The target is a kinase from Amycolatopsis.

Target sequence: MANSRGVLLYGPPAAGKDTITEQLLTIGPYTHFQRLKVGSGRTSGYRMGTSEQLTALRERGQVIYENQRYDATYVIDREELDTIVRKHERVPVLHVGQVDAVHAVCSSYPLTWTIVMVFCPRGEAEKRLIGRNDARIVERLAVWDDTLAEADPTLFDLVLNTAAFEPAHAAGLIDWCQRHRR

Starting minibinder: MEGFKDKYKAINVMKFAFDDDEDYEILKIGDIVYVLIDTDDDKYYLVLVDLTDEKDIFGVLKEDVELIKE

The predicted pose of the binder on its target:
């Protein structure tokens, strides 16, 4: 476990985490970590599970971080990280939007984590949200503001403005950093 | 498109969120959903809201929807 590596992408809505992850998957041994989701709502991007499965994970101490929104629970679980890191020997890429999730992952699953803040200027985020025809642009920009206000530069190994880089080049920078960091 | 079991309608307002950016979508009372399968957790259907977007599958609580009879 001492030399196992992971990538945490932290950033607000519309920052480009998915696009960068797609590029990472093409250039190295990366696996996009998908949270376990129990409850209603979108299924794309998640491992859909059951209440019984989540209860079992809690009882076995396998939950690293969980949060609930409306009637859905989203889980970062030790079992899936073990599958990616130990069984398949790949580099997990996790998406996080809250500093508490960064702390929970780093303290509960100690890898050589490369913590990357991904953002774009507020005006670019707004344009991207308008282009998605998002019905809740005001609320999403408020999340953008909160995410940026919470971001302590001492937490991150790398900070990327996605308006300044093609996604492939941003992924290349992240890949170089995770391979060469101490 | 014939990949769904039956048409259902929402009988409660439903809100959803993404996991890392706190967005949500709302289904309103009377909105139509197309049930694809029951889930292993007997509480939920997997549905389509838009038959032209077959990849955008949602889980909805069975108690929040009601079968539309022909």
């Amino acid at each position: 476990m001492a030399n196992s590596r992971g990538v945490l992408l932290y950033g607000p809505p519309a920052a480009g985490k998915d696009t960068i992850t797609e590029q990472l998957l093409t250039i190295g041994p990366y696996t996009h970590f998908q949270r376990l989701k129990v409850g209603s709502g979108r299924t794309s991007g998640y491992r859909m599970g059951t209440s019984e499965q989540l209860t079992a994970l809690r009882e076995r101490g396998q939950v690293i971080y969980e949060n609930q929104r409306y009637d859905a629970t989203y889980v970062i679980d030790r079992e899936e990280l073990d599958t990616i890191v130990r069984k398949h020997e790949r580099v997990p890429v996790l998406h996080v939007g809250q500093v508490d999730a960064v702390h929970a992952v780093c303290s509960s699953y100690p890898l050589t984590w490369t913590i990357v803040m991904v953002f774009c200027p507020r005006g670019e985020a707004e344009k991207r949200l308008i282009g998605r025809n998002d019905a809740r642009i005001v609320e999403r920009l408020a999340v953008w503001d909160d995410t940026l206000a919470e971001a302590d530069p001492t937490l991150f190994d790398l900070v990327l403005n996605t308006a300044a880089f093609e996604p492939a080049h941003a992924a290349g920078l992240i890949d170089w950093c995770q391979r060469h960091r101490r | 498109m014939e990949g769904f079991k039956d048409k259902y309608k929402a009988i409660n307002v439903m809100k959803f969120a993404f996991d890392d950016d706190e967005d949500y979508e709302i289904l309103k009372i009377g909105d139509i959903v197309y049930v694809l399968i029951d889930t292993d957790d007997d509480k939920y259907y997997l549905v389509l809201v838009d038959l032209t977007d077959e990849k955008d599958i949602f889980g909805v609580l069975k108690e929040d929807v009601e079968l539309i009879k022909e």

All structures and binding outcomes here are computed predictions, not measurements.

## Mutant 1: D23E and D56A

The binder's strand residue Asp23 and loop residue Asp56 form salt bridges with the target's Arg140 and Arg42, respectively. With D23E and D56A, predicted affinity falls sharply relative to the starting design, which is retained. No reliable pose emerges, so blaming the lengthened or the deleted acidic side chain would be speculation.

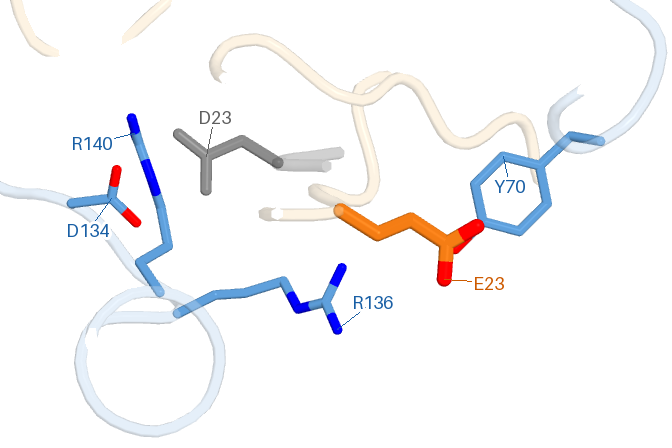
D23E, overlaid on the earlier pose near the target's Arg136 and Arg140, with the old side chain gray, the new orange and target residues blue. Here and below, any dashes link polar atoms that lie close in one sampled model; a bond that most other predictions lack is treated as absent in the text.

## Mutant 2: G59Q

Gly59, in a binder strand, hydrogen-bonds backbone to backbone with the target's Gly41. In this model, G59Q leaves the binder far better at binding, and it is carried forward. Gln59 keeps that bond, adds one to the target's Gly39 backbone and rests against Met48. Reaching groups that glycine cannot probably outweighs the salt bridge lost between binder Glu22 and target Arg69.

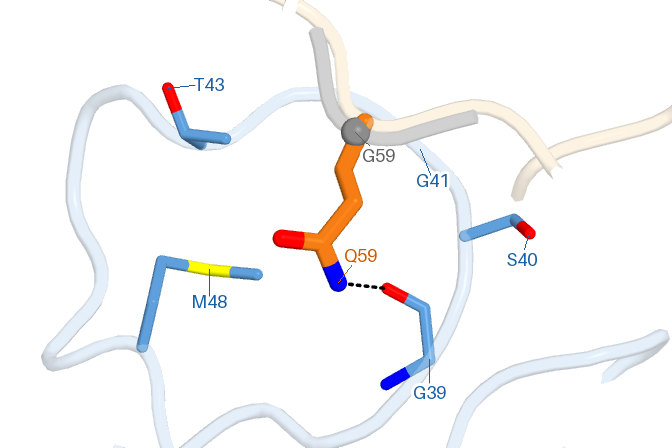
G59Q beside the target's Gly39, Gly41 and Met48.

## Mutant 3: F58W

The neighbouring Phe58 lies against the target's Gly41 and Arg42. With F58W, predicted binding appears unaffected, and the substitution is not kept. Tryptophan covers the same residues, suggesting that a larger ring adds little.

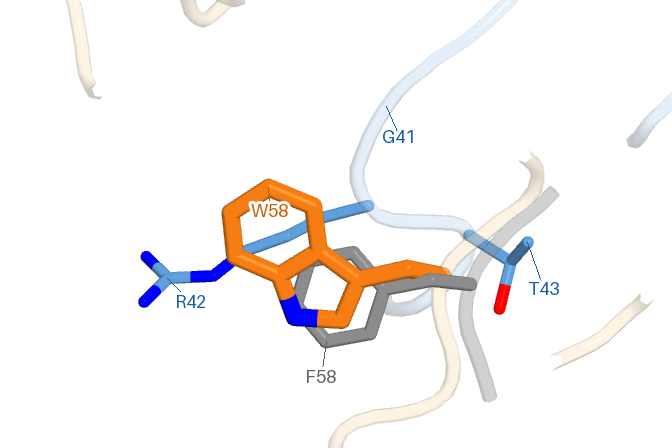
F58W beside the target's Gly41 and Arg42.

## Mutant 4: I26N and Y44T

Binder strand residues Ile26 and Tyr44 touch the target's Arg136 and Gly39, respectively. Following I26N and Y44T, computed affinity drops below that of the best design so far. Asn26 only grazes Arg136, and Thr44 has no lasting contact. Lost packing at either position could be responsible.

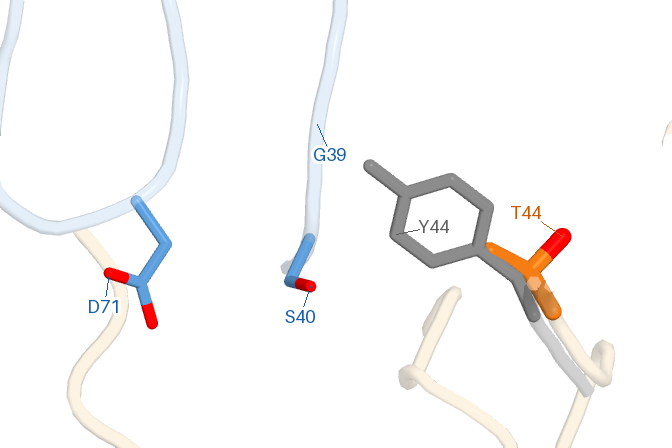
Y44T near the target's Gly39 and Ser40.

## Mutant 5: D20E

In a binder loop, Asp20 pairs with the target's Arg35 and hydrogen-bonds through its backbone to Gln98. D20E leaves the modelled binder no better or worse, so aspartate stays. Glu20 retains the salt bridge and engages the target's Tyr46, Asn67, Arg69 and Tyr74. However, binder Glu22 replaces Asp23 as the partner of target Arg140, and gains and losses may cancel.

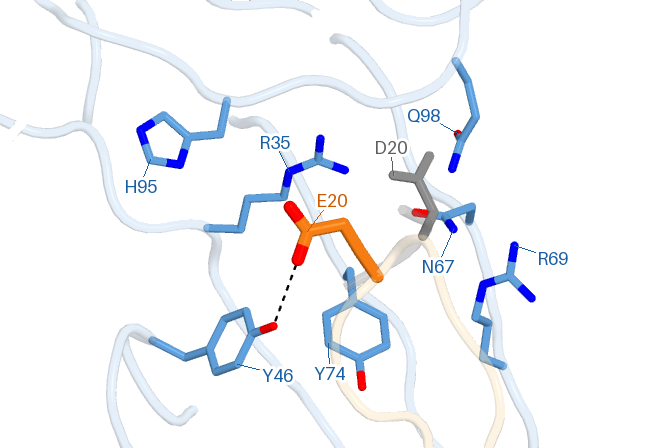
D20E among the target's Arg35, Tyr46, Asn67, Arg69 and Tyr74.

## Mutant 6: F18M and E25Y

The binder's loop residue Phe18 brushes the target's Tyr46, while strand residue Glu25 pairs with Arg136. In the presence of F18M and E25Y, predicted binding is diminished, and both are dropped. Met18 meets the target's Arg42, but Tyr25 finds no stable partner. Removing an acid from this arginine-rich surface is a plausible cause, though not an isolated one.

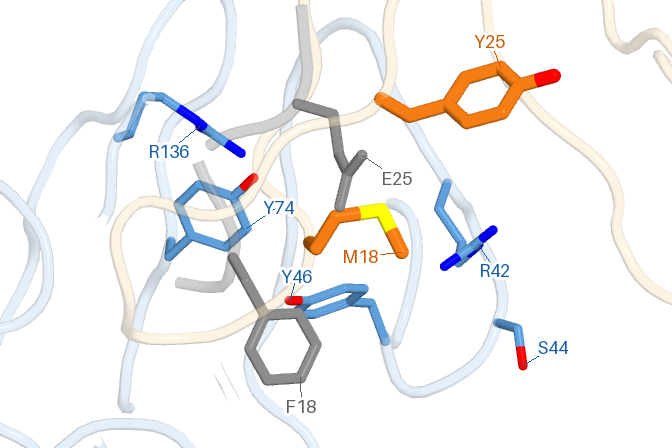
F18M and E25Y near the target's Arg42, Tyr46 and Arg136.

## Mutant 7: F18A and K55D

Phe18 has only that light touch on the target's Tyr46, and the binder's loop residue Lys55 has no persistent contact. Following F18A and K55D, predicted affinity increases, giving a new best design so far. Ala18 contacts the target only faintly, and Asp55 makes no steady contact. Binder Asp19 takes over target Arg35 from Asp20, which turns to target Lys17. Loop rearrangement or the more negative charge might explain the gain.

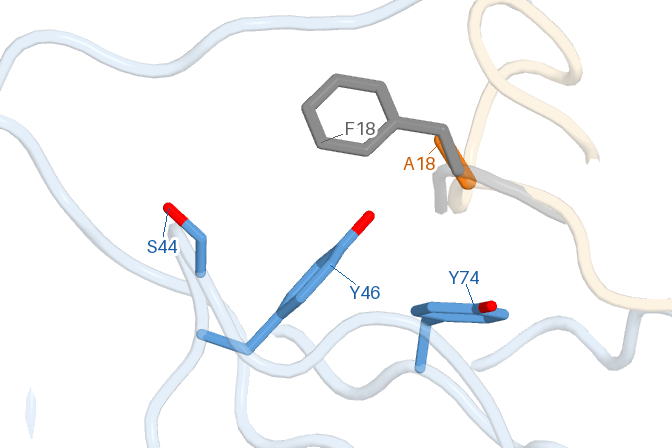
F18A near the target's Tyr46 and Tyr74.

## Mutant 8: D20E

The binder's Asp20 now forms a salt bridge with the target's Lys17. In this background, D20E appears to leave the modelled binder worse at binding, and it is discarded. Glu20 again engages the target's Arg35, Tyr46 and Tyr74, but binder Asp19 loses Arg35. The longer acid may displace its neighbour, illustrating how a substitution's effect can depend on context.

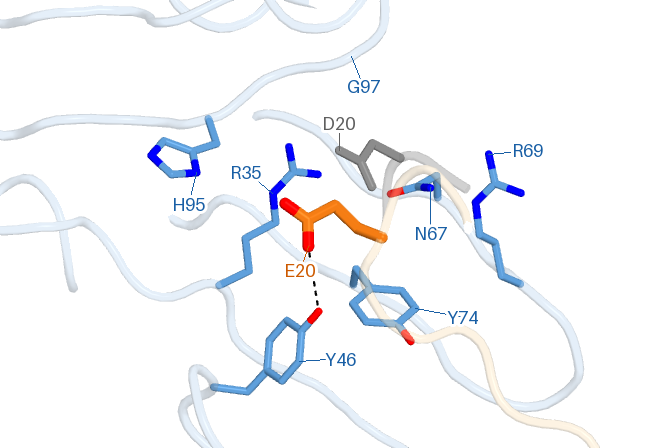
D20E beside the target's Arg35, Tyr46 and Tyr74.

## Mutant 9: F4Y and A18F

The binder's loop residue Phe4 makes no regular contact, and Ala18 skims the target's Tyr46, Arg69 and Tyr74. With F4Y and A18F, predicted binding appears unaffected, and neither is adopted. Tyr4 stays uninvolved, and Phe18 makes only glancing contacts. Since restoring the ring costs nothing evident, its removal alone may not explain mutant 7.

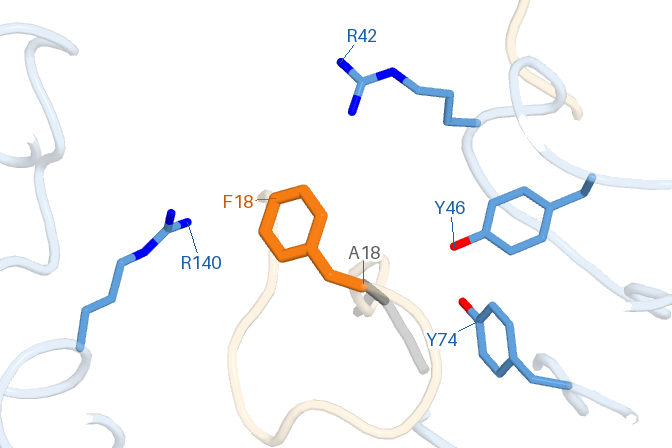
A18F near the target's Arg42, Tyr46 and Arg140.

## Mutant 10: F16I and I57M

Binder strand residue Phe16 covers the target's Ser40 and Gly41, and loop residue Ile57 uses its backbone to bond with Thr43. Following F16I and I57M, computed affinity falls far below that of the best design so far. Both new residues preserve those contacts, while binder Ala17 shifts its backbone bonding from target Tyr74 to Lys37 and Arg42. The contacts do not readily explain so large a loss.

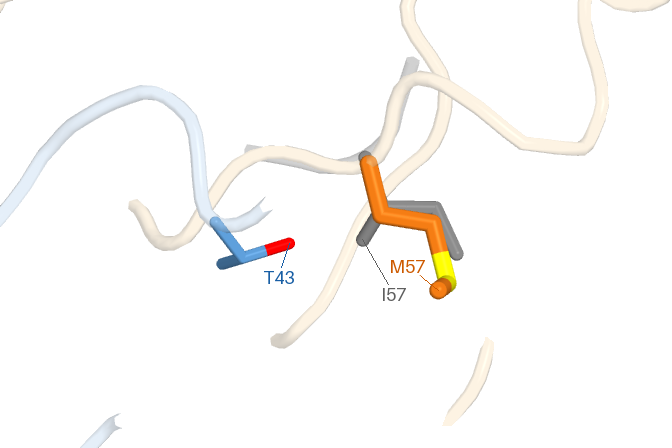
I57M beside the target's Thr43.

## Mutant 11: Y24M and I57L

Binder strand residue Tyr24 leans on the target's Arg136 and bonds through its backbone to Arg140, while Ile57 holds Thr43. Y24M and I57L leave modelled binding about the same and are not retained. Met24 loses the Arg140 bond but still meets Arg136, and Leu57 keeps the Thr43 bonds. Preserved packing and backbone pairing may suffice.

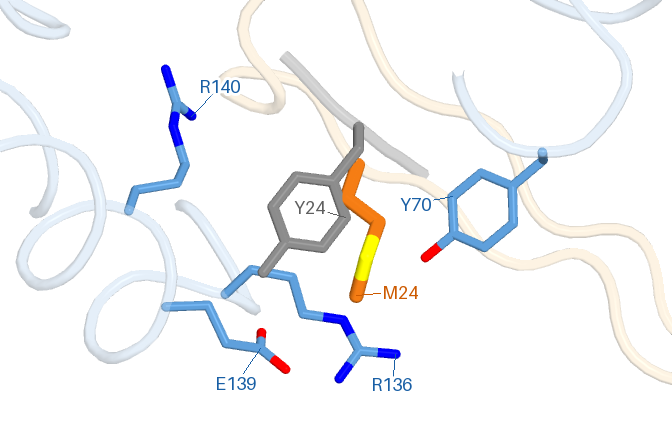
Y24M near the target's Arg136 and Arg140.

## Mutant 12: F58T and Q59N

The binder's Phe58 covers target Gly41 and Arg42, and Gln59 engages Gly39, Gly41 and Met48. With F58T and Q59N, predicted binding is diminished, so the pair is dropped. Asn59 keeps the same partners, but Thr58 loses Arg42, as does the packing of binder Asp56. An aromatic ring against that arginine probably helps, although the shorter amide could also contribute.

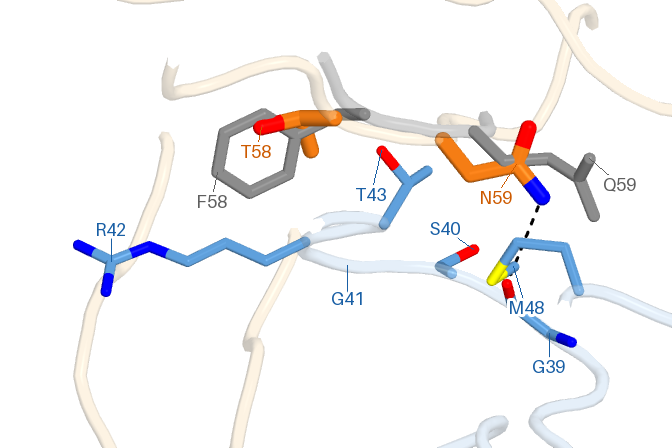
F58T and Q59N near the target's Gly39, Gly41, Arg42 and Met48.

## Mutant 13: I57V

The binder's Ile57 still bonds to the target's Thr43. Following I57V, predicted affinity is maintained, and isoleucine stays. Valine makes the same backbone bonds, which likely accounts for the tolerance.

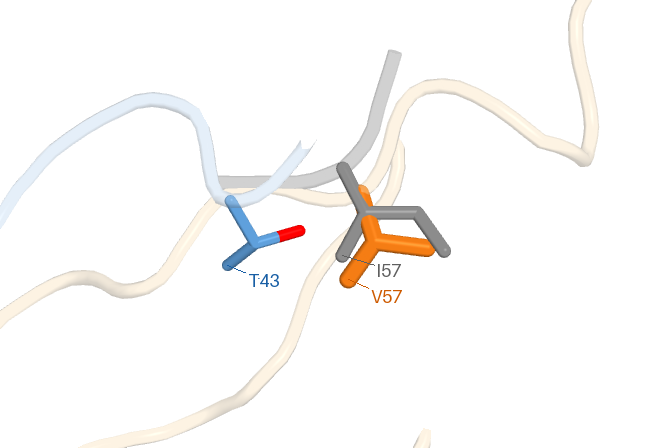
I57V beside the target's Thr43.

## Mutant 14: F16L and E22G

The binder's Phe16 rests on target Ser40 and Gly41, while strand residue Glu22 touches Pro13 and pairs with Lys17. In this model, F16L and E22G improve binding, and both are carried forward. Leu16 makes only slight contact, and the Gly22 backbone hydrogen-bonds to the target's Tyr70. Glycine's flexibility may help the neighbouring acidic loop settle, but neither substitution is tested alone. Binder Ala17 shifts just as in mutant 10, so that shift alone explains neither result.

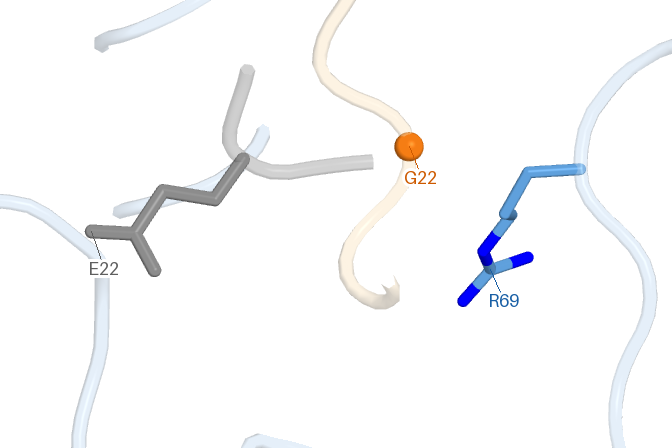
E22G near the target's Arg69, with the old binder overlaid on the new pose.

## Mutant 15: Q59R and L61K

Binder Gln59 engages the target's Gly39, Gly41 and Met48, and Leu61, in the same strand, grazes Ser40 and Asp71. With Q59R and L61K, predicted binding appears unaffected, and neither is kept. Arg59 adds a bond to the target's Gly49 backbone, and Lys61 pairs with Asp71. Adding positive charge near a basic surface may offset these gains.

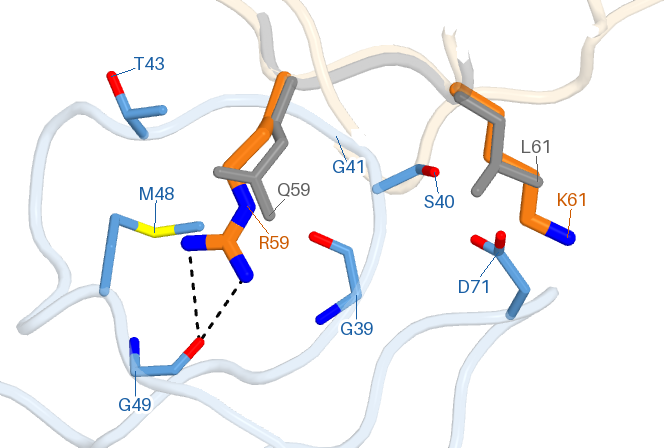
Q59R and L61K near the target's Gly39, Met48, Gly49 and Asp71.

## Mutant 16: D23Q and D56E

Binder Asp23 forms salt bridges with the target's Arg136 and Arg140, and Asp56 pairs with Arg42. Following D23Q and D56E, computed affinity decreases, and both are discarded. Glu56 preserves its salt bridge, whereas neutral Gln23 only touches and hydrogen-bonds to Arg140. The lost charge is the likelier cause, though unproven.

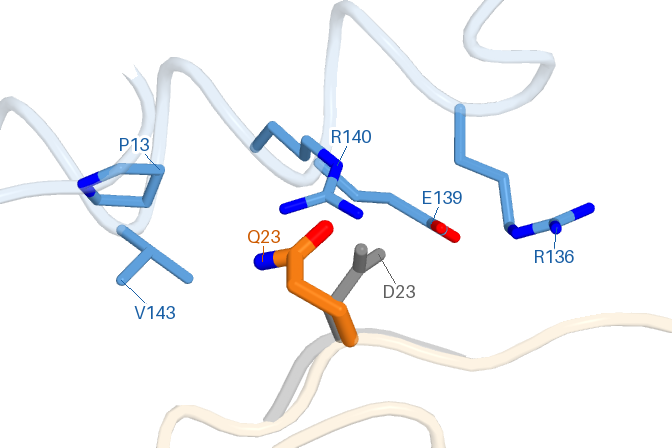
D23Q near the target's Arg136 and Arg140.

## What the predictions favor

The best design overall is mutant 14, carrying F16L, F18A, E22G, K55D and G59Q. It is predicted to bind far better than the starting design, with a confidently modelled interface.

Final sequence: MEGFKDKYKAINVMKLAADDDGDYEILKIGDIVYVLIDTDDDKYYLVLVDLTDEDDIFQVLKEDVELIKE

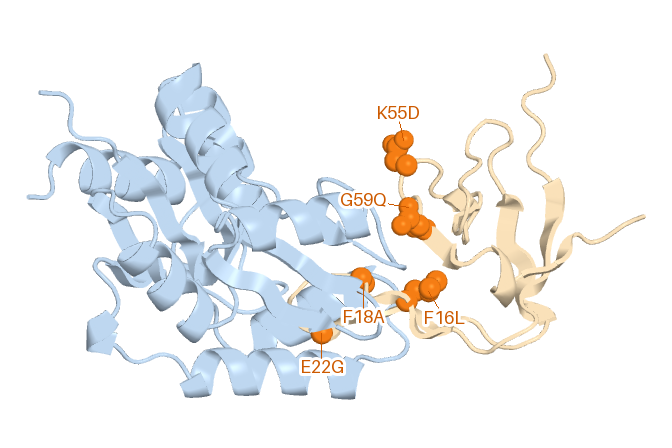
The final complex, with the target pale blue, the binder pale orange and side chains that differ from the start as orange spheres.

The predictions favor acidic binder residues facing the target's arginines: Asp20 at Arg35, Asp23 at Arg136 and Arg140, Glu25 at Arg42 and Arg140, and Asp56 at Arg42. Along the target's Gly39 to Thr43 loop, they favor backbone hydrogen bonds from binder positions 17, 57 and 59, an aromatic ring at 58, and a polar side chain at 59 that reaches Gly39 and Met48. Glutamine there gives the clearest single gain. Binder position 57 accepts isoleucine, leucine or valine.

With less certainty, because the evidence comes from paired substitutions, they favor leucine at binder position 16, glycine at 22 and aspartate at 55. They argue against removing the acids at 23, 25 or 56, shrinking the packing residues at 26, 44 or 58, and combining Ile16 with Met57. Lengthening Asp20 brings no predicted benefit, despite the extra contacts.